User: The target is a YfiR family protein.

Target sequence: MQSGPLMRRVVATLALSLAAAAGARAQALLAGEQELKVAFVYRIALFVEWPADSLPAGAPFQICSVGSDPAWATAFAMLDGRKVQGHALAPVRQLARGDEPRGCHVLFVPEREGRKPPPPQPGLLTVGEGEAFVAAGGMVGFVRDGANLRFDIHRDATTRAQLRLPSELLKVARNVIDGGARP

Starting binder sequence: MDLKKLALKIVNLTPDEEARKELLEKHKNGELTIKDVREFFYKSFPDMAKLLEDEFEEQMKEEKEKQ

Computed backbone of the complex, before any changes:
């Protein structure tokens, strides 16, 4: 028994409407997760001690993000108008994969863009997604512990970049790693 | 950073159904406070809550002074 043309059109319309609703819900959950990670990046940056010559008086604080995904730019816009340690937070700068992170204080590497951080550079905090990022020498990596979003820290890499992370921040991390990939 | 707005945007990510229901109910009733948001974060995203504690204290003080 086959449906008539009208029944096929009604069923197809209903199926498309249900698929669209499921996609909108998934997109909203992804956006929420991205905003939570951006909030973590911001709060972590408030704890980090930057070398004076990388963040001189009056300079803006610059977060950079690898890739061109506008969803990350939108998530980082949540921070518009904020300050990091008295420095105005510039709008996020999106970089192509492999670009030099000139003038960046934070380089965020979405998992889609890769797991390999640049070598430690003075005054640059590297933040990525997944355990592999920190294992490869990244400084902060978001990890899932069940339903919890947590982060790991590669302390040796932060020291090589002349960044000091106070014990208050280290105590919040899931793992603090001393060692790993070298530049 | 608007902590109430952030909590509402991430509410469906929480693994704690009771925390989700309480946050949403208080928001619906116009009763959502920073203290409620703090409790939501500690139940749902405790590492973020620890990083936000000084801001929770500041905003709770500001909210009380406006009442």
């Amino acid at each position: 028994m086959q449906s008539g043309p009208l029944m096929r059109r009604v069923v197809a319309t209903l199926a498309l409407s249900l698929a669209a609703a499921a996609g909108a819900r998934a997109q909203a959950l992804l956006a929420g997760e991205q905003e939570l990670k951006v909030a973590f990046v911001y709060r972590i940056a408030l704890f980090v001690e930057w070398p004076a010559d990388s963040l001189p008086a009056g300079a803006p604080f610059q977060i950079c993000s690898v890739g061109s995904d506008p969803a990350w730019a939108t998530a980082f816009a949540m921070l518009d108008g904020r300050k990091v340690q008295g420095h105005a937070l510039a709008p996020v700068r999106q970089l192509a994969r492999g670009d030099e992170p000139r003038g960046c204080h934070v380089l965020f590497v979405p998992e889609r863009e890769g797991r390999k951080p640049p070598p430690p550079q003075p005054g640059l905090l590297t933040v990525g997604e997944g355990e592999a990022f920190v294992a490869a020498g990244g400084m902060v990596g978001f990890v899932r512990d069940g339903a919890n979003l947590r982060f790991d820290i590669h302390r040796d890499a932060t020291t090589r970049a002349q960044l000091r992370l106070p014990s208050e921040l280290l105590k919040v991390a899931r793992n603090v790693i001393d060692g790993g990939a070298r530049p | 950073m608007d902590l109430k707005k952030l909590a509402l945007k991430i509410v469906n990510l929480t693994p704690d159904e009771e925390a989700r229901k309480e946050l949403l109910e208080k928001h619906k009733n116009g009763e959502l406070t920073i203290k409620d948001v703090r409790e939501f974060f500690y139940k749902s995203f405790p590492d973020m809550a620890k990083l936000l504690e000084d801001e929770f204290e500041e905003q709770m003080k500001e909210e009380k002074e406006k009442q």

Every structure and outcome discussed here is a computational prediction, and none comes from an experiment.

The first design carries M1H. The binder's M1 sits in a loop and rests against target A39 and Y42. What does histidine do there?

Advisor: Predicted affinity is lower, so the starting sequence remains the current lead. H1 touches target R82 in place of A39 and Y42, and several contacts shift elsewhere. Methionine's flexible, nonpolar chain probably suits that patch better than a polar ring.

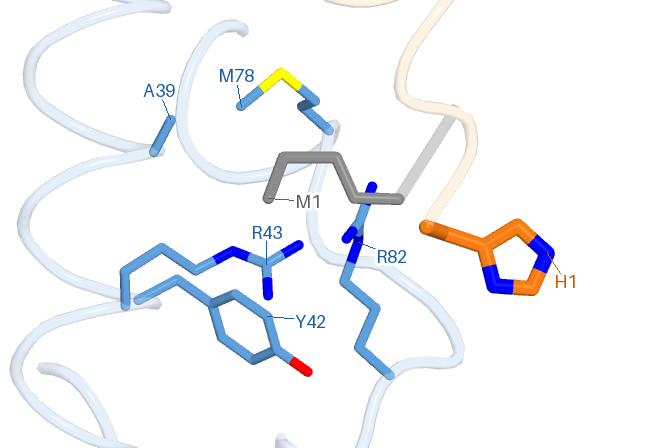
M1H near target A39, Y42 and R82, with the old side chain gray, the new one orange and target residues blue. Dashes in these pictures mark polar contacts in a single prediction; a bond that most other predictions lack is treated as absent in the text.

User: In binder helix 4, M48 lies against target L36, A39 and F40. How does M48I fare?

Advisor: The modelled interface deteriorates, and M48 stays. I48 keeps target L36 and F40 but trades A39 for L149, while the neighboring binder residue D47 loses target F40 and V172. Isoleucine branches close to the backbone and may adapt less easily to this hydrophobic surface.

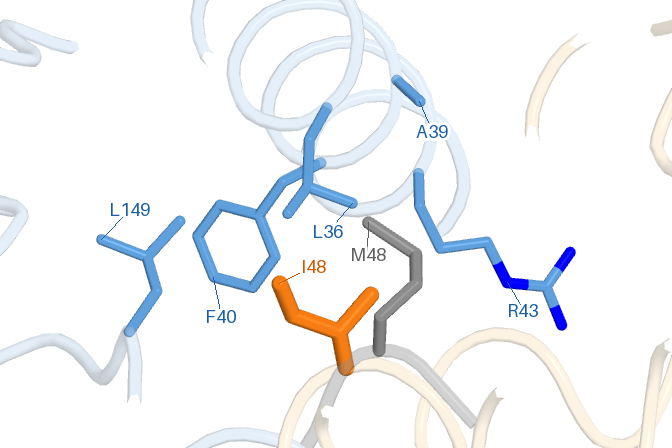
M48I among target L36, A39, F40 and L149.

User: The binder's P46, in a loop, only grazes target N148. What about P46S?

Advisor: That design is far inferior by the score and is set aside. It cannot be placed on the target with confidence, so there are no new contacts to interpret. Proline's faint contact does not explain so large a change. Its ring restricts the backbone, which may help position the loop before helix 4.

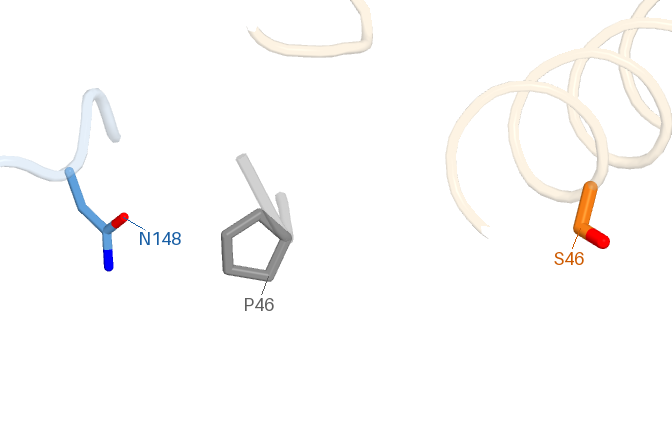
P46S beside target N148, with the variant laid onto the earlier design's pose.

User: Binder L51, in helix 4, touches target F40, R43, F47 and V172 and has a backbone hydrogen bond to R43. What happens with L51K?

Advisor: Predicted affinity is much lower, and the current lead keeps its leucine. No reliable binding arrangement emerges. The likely cause is that lysine brings a charge into a largely hydrophobic pocket, where shedding water is costly and the nearby target R43 is also positive.

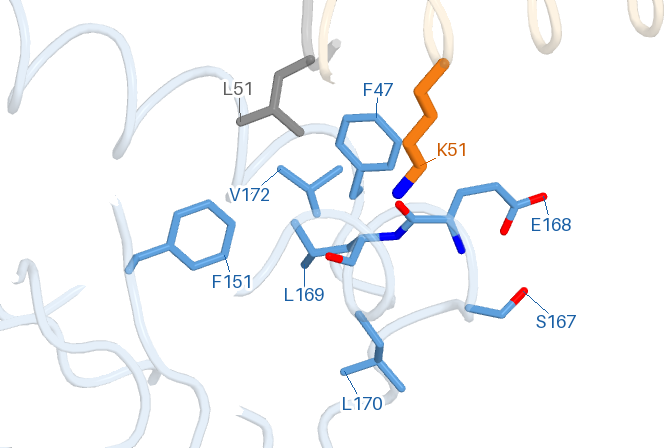
L51K overlaid on the earlier design's pose, with target F47, F151, L169 and V172.

User: Next along the binder helix, L52 leans on target R43. How does L52I compare?

Advisor: The substitution is computed to be unfavorable and is dropped. I52 still touches target R43, so the contacts leave the result unexplained. Isoleucine's different shape or its weaker preference for helices could be responsible.

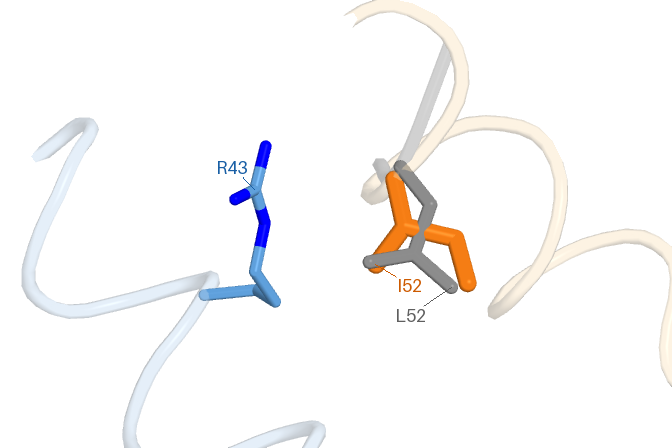
L52I next to target R43.

User: D54 in binder helix 4 forms a salt bridge with target R43. What does reversing the charge with D54R do?

Advisor: Predicted affinity is about the same, and the current lead is unchanged. R54 makes no persistent contact with the target. The lost salt bridge apparently contributes little, perhaps because binder E55 also pairs with target R43.

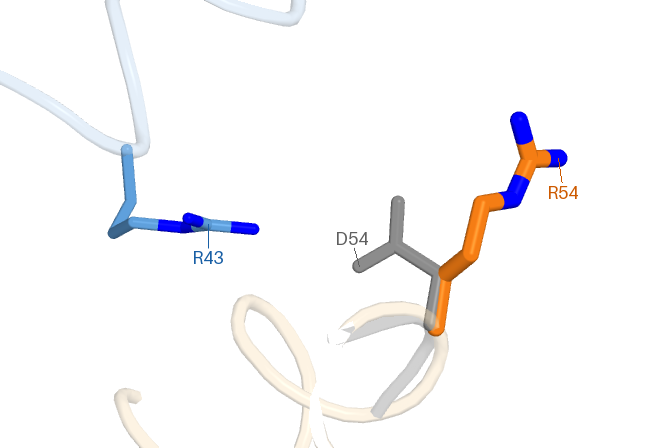
D54R shown with target R43.

User: Back in the binder loop, where P46 brushes target N148, what comes of P46Y?

Advisor: The modelled interface deteriorates sharply, so proline stays. The prediction gives no trustworthy placement for this design. A large aromatic side chain fails as the small serine does, which suggests that the loss of proline matters more than the size of its replacement.

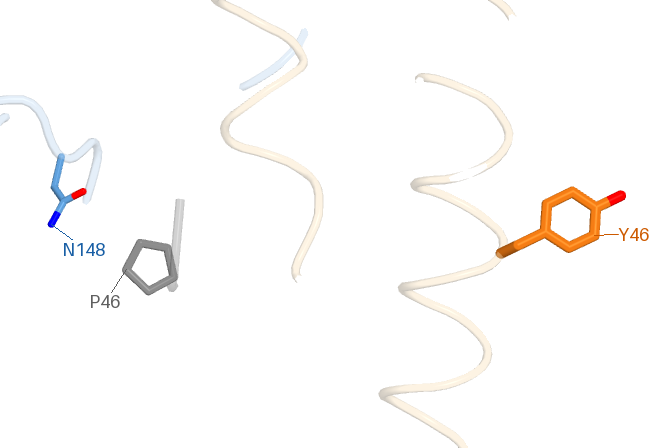
P46Y near target N148, superimposed on the earlier design's pose.

User: Binder E55, in helix 4, makes salt bridges with target R43 and R82. How does E55Q turn out?

Advisor: It is inferior by the score and is not kept. Q55 touches target R43 and hydrogen bonds to it, but both salt bridges are gone, and binder M1 loses target Y42. Since glutamine is close to glutamate in size, the negative charge is probably what suits this spot between the arginines.

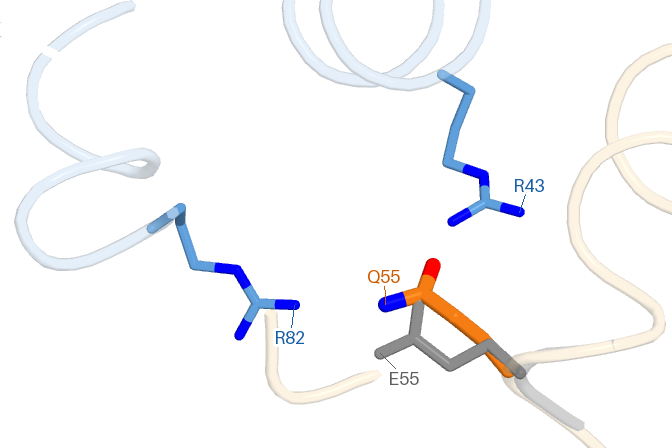
E55Q with target R43 and R82.

User: Binder L52 has just target R43 as a partner. What is predicted for L52W?

Advisor: The modelled interface improves, and this design becomes the current lead. W52 reaches target A39 and F40 while keeping R43. Elsewhere, binder M48 gains target R150 and F151, binder M1 exchanges target Y42 for R82, and binder D47 loses target F40 and V172. A broad aromatic ring plausibly covers hydrophobic surface that leucine cannot reach.

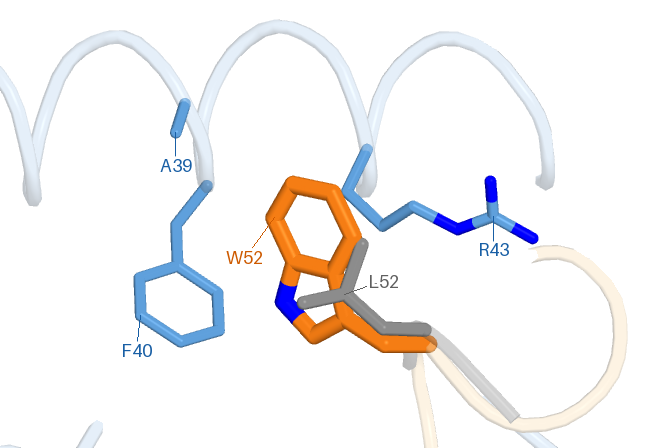
L52W alongside target A39, F40 and R43.

User: With W52 in place, what does P46Q do to the binder loop position that lightly touches target N148?

Advisor: It is computed to be strongly unfavorable, and the L52W design remains the current lead. The bound arrangement is again too uncertain to read. Serine, tyrosine and glutamine all give this result, supporting the idea that proline holds the loop in a shape the interface depends on.

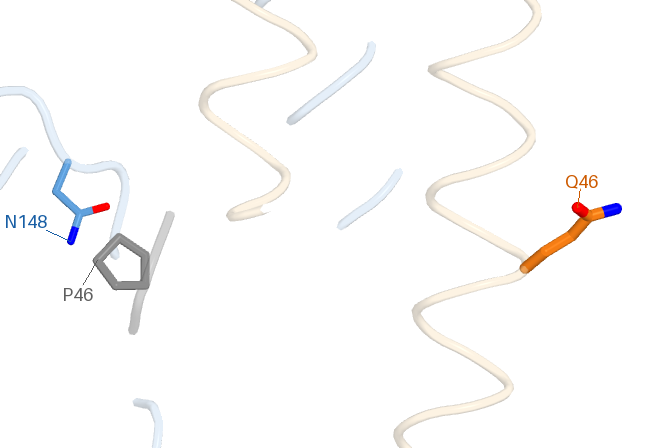
P46Q and target N148, with the variant placed in the earlier design's pose.

User: In the same binder loop, F45 sits against target L36. What about F45H?

Advisor: The two designs are roughly level by the score, so F45 is retained. H45 keeps target L36 and adds N148 and L149, while binder L13 shifts from target G32 to L29. The added contacts may only make up for histidine's weaker hydrophobic character.

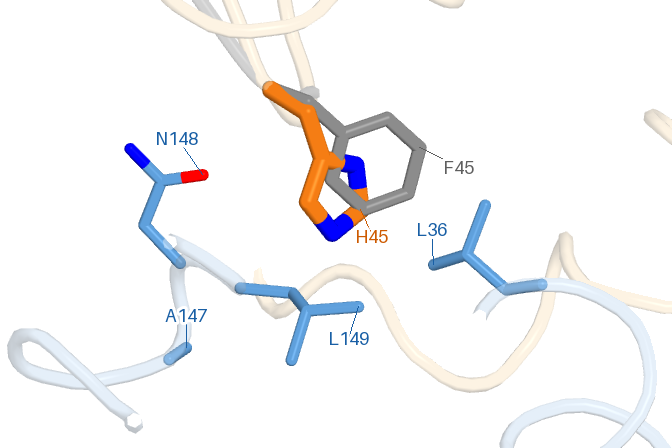
F45H near target L36, N148 and L149.

User: In the current lead, binder L51 contacts target F40, F47, F151, L169 and V172, with its backbone hydrogen bond to R43. How does L51F fare?

Advisor: Predicted affinity is higher, making L51F/L52W the current lead. F51 keeps the hydrogen bond and lies against target F40, F47, E168, L169 and V172. Binder D47 regains target V172, and binder M48 swaps target R150 for L36. The larger, flat ring probably fills the pocket more fully and pairs well with the target's phenylalanines.

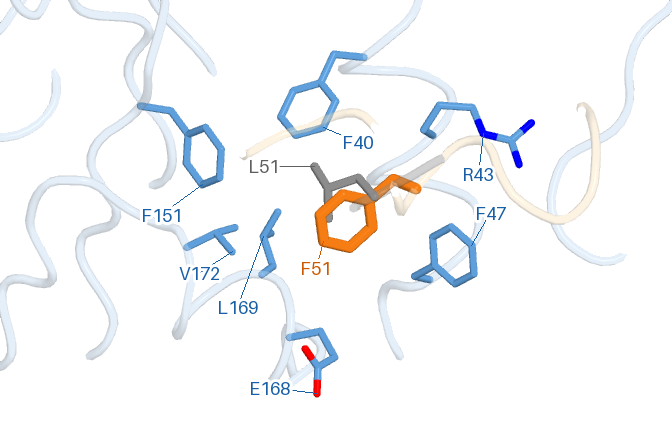
L51F among target F40, F47, E168, L169 and V172.

User: Suppose that binder ring, set among target F40, F47, E168, L169 and V172, is replaced through F51I. What follows?

Advisor: The modelled interface deteriorates greatly, and F51 stays. I51 touches only target F40 and R43, though the backbone hydrogen bond survives. The short, branched side chain seems unable to span the pocket to target F47, L169 and V172, and new contacts from binder L6, L13 and K50 evidently do not compensate.

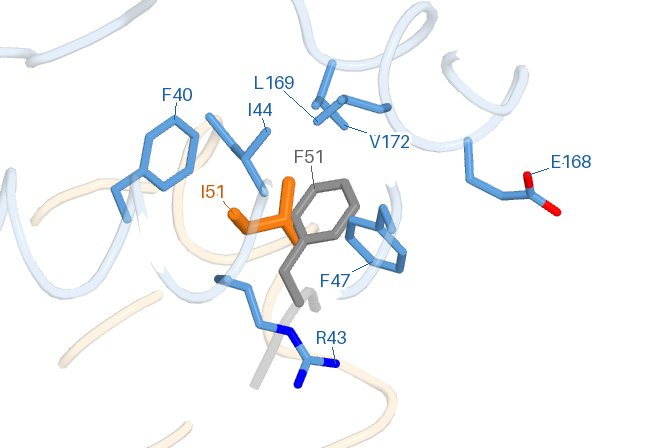
F51I with target F40, R43, F47, L169 and V172.

User: Binder W52 covers target A39, F40 and R43. What is the effect of W52F?

Advisor: This design is superior by the score and takes over as the current lead. F52 touches the same target residues, so its own contacts do not explain the gain. Binder M1 picks up target Y42 and M78, and binder L6 gains target E35. Meanwhile, binder L13 and M48 lose target L36, and binder D54 loses its salt bridge. The smaller ring may preserve the aromatic packing while letting the binder settle more comfortably.

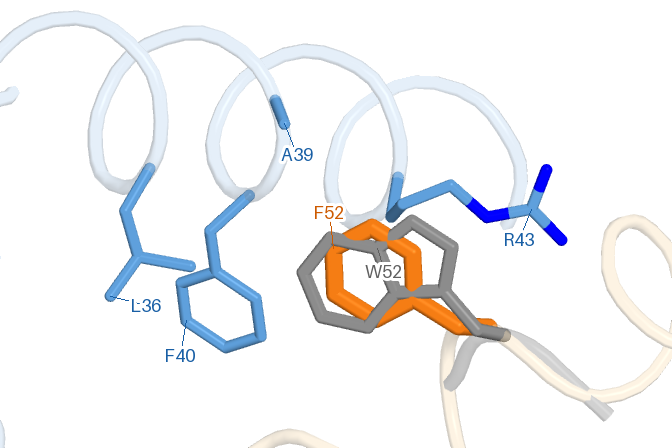
W52F beside target L36, A39, F40 and R43.

User: Over in binder helix 1, L13 rests on target E33. How does L13N do?

Advisor: The substitution is computed to be unfavorable, so leucine remains. N13 keeps target E33, touches L29 and hydrogen bonds to the L29 backbone, and binder P15 gains target A147. The new bond may not repay the cost of taking a polar amide out of water, and asparagine is also less suited to a helix.

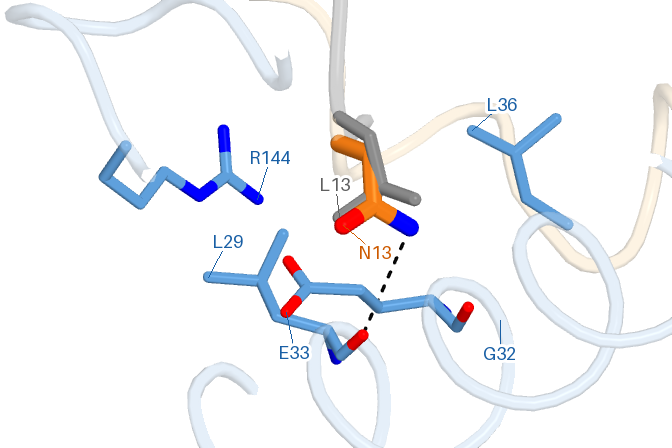
L13N near target L29, G32 and E33.

User: What about F51M, at the binder position whose ring meets target F40, F47, E168, L169 and V172?

Advisor: Predicted affinity is lower, and the current lead stands. M51 keeps the backbone hydrogen bond and touches target F40, R43, I44, F47, F151 and V172, but no longer E168 or L169. Methionine reaches widely through the pocket, yet its flexible chain probably fits less snugly than a rigid aromatic ring.

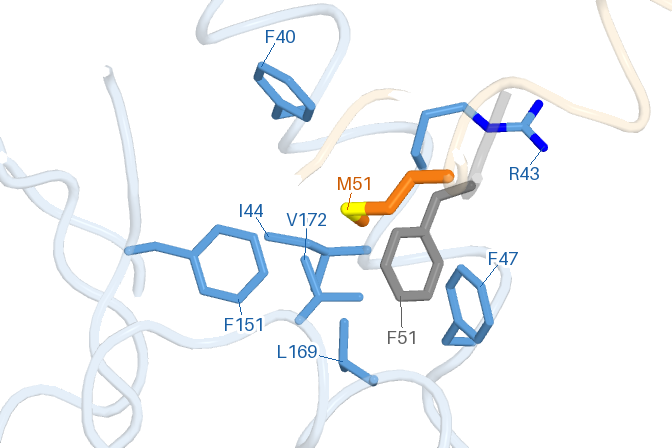
F51M among target F40, R43, I44, F47, F151 and V172.

User: Which design is best overall?

Advisor: It is L51F/L52F, with position 52 reached by way of tryptophan. Its predicted affinity is much higher than that of the starting binder, and its interface is modelled with confidence.

Final binder sequence: MDLKKLALKIVNLTPDEEARKELLEKHKNGELTIKDVREFFYKSFPDMAKFFEDEFEEQMKEEKEKQ

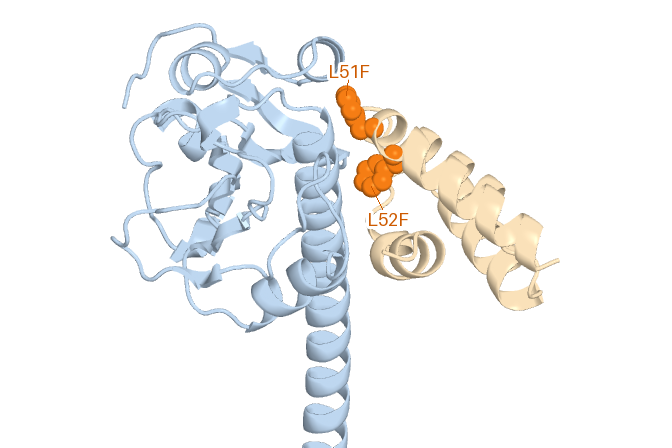
The whole final complex, with the target pale blue, the binder pale orange and the L51F/L52F side chains as orange spheres.

User: What does this target want from a binder?

Advisor: The predictions favor a hydrophobic core on binder helix 4, with aromatic rings side by side. Phenylalanine is the best residue tried at position 51, in the pocket lined by target F40, F47, L169 and V172. At position 52, a ring spans target A39, F40 and R43, with phenylalanine ahead of tryptophan. Beside them, binder M48 meets target F40, F142, L149 and F151, and methionine is preferred to isoleucine there in the starting design.

Around that core, the predictions favor a negative charge at binder position 55 for target R43 and R82, and proline at 46, probably for loop shape. Binder M1 and L13 do better than the polar replacements tried, while F45H and D54R make little difference. In helix 1, binder K9 pairs with target E35 and binder I10 touches target G32 and L36, but no substitution tests their importance.

The changes computed to cost most are replacing binder P46 and putting lysine or isoleucine at 51. The predictions also argue against isoleucine at 48 or 52, methionine in place of F51, and removing the charge at 55.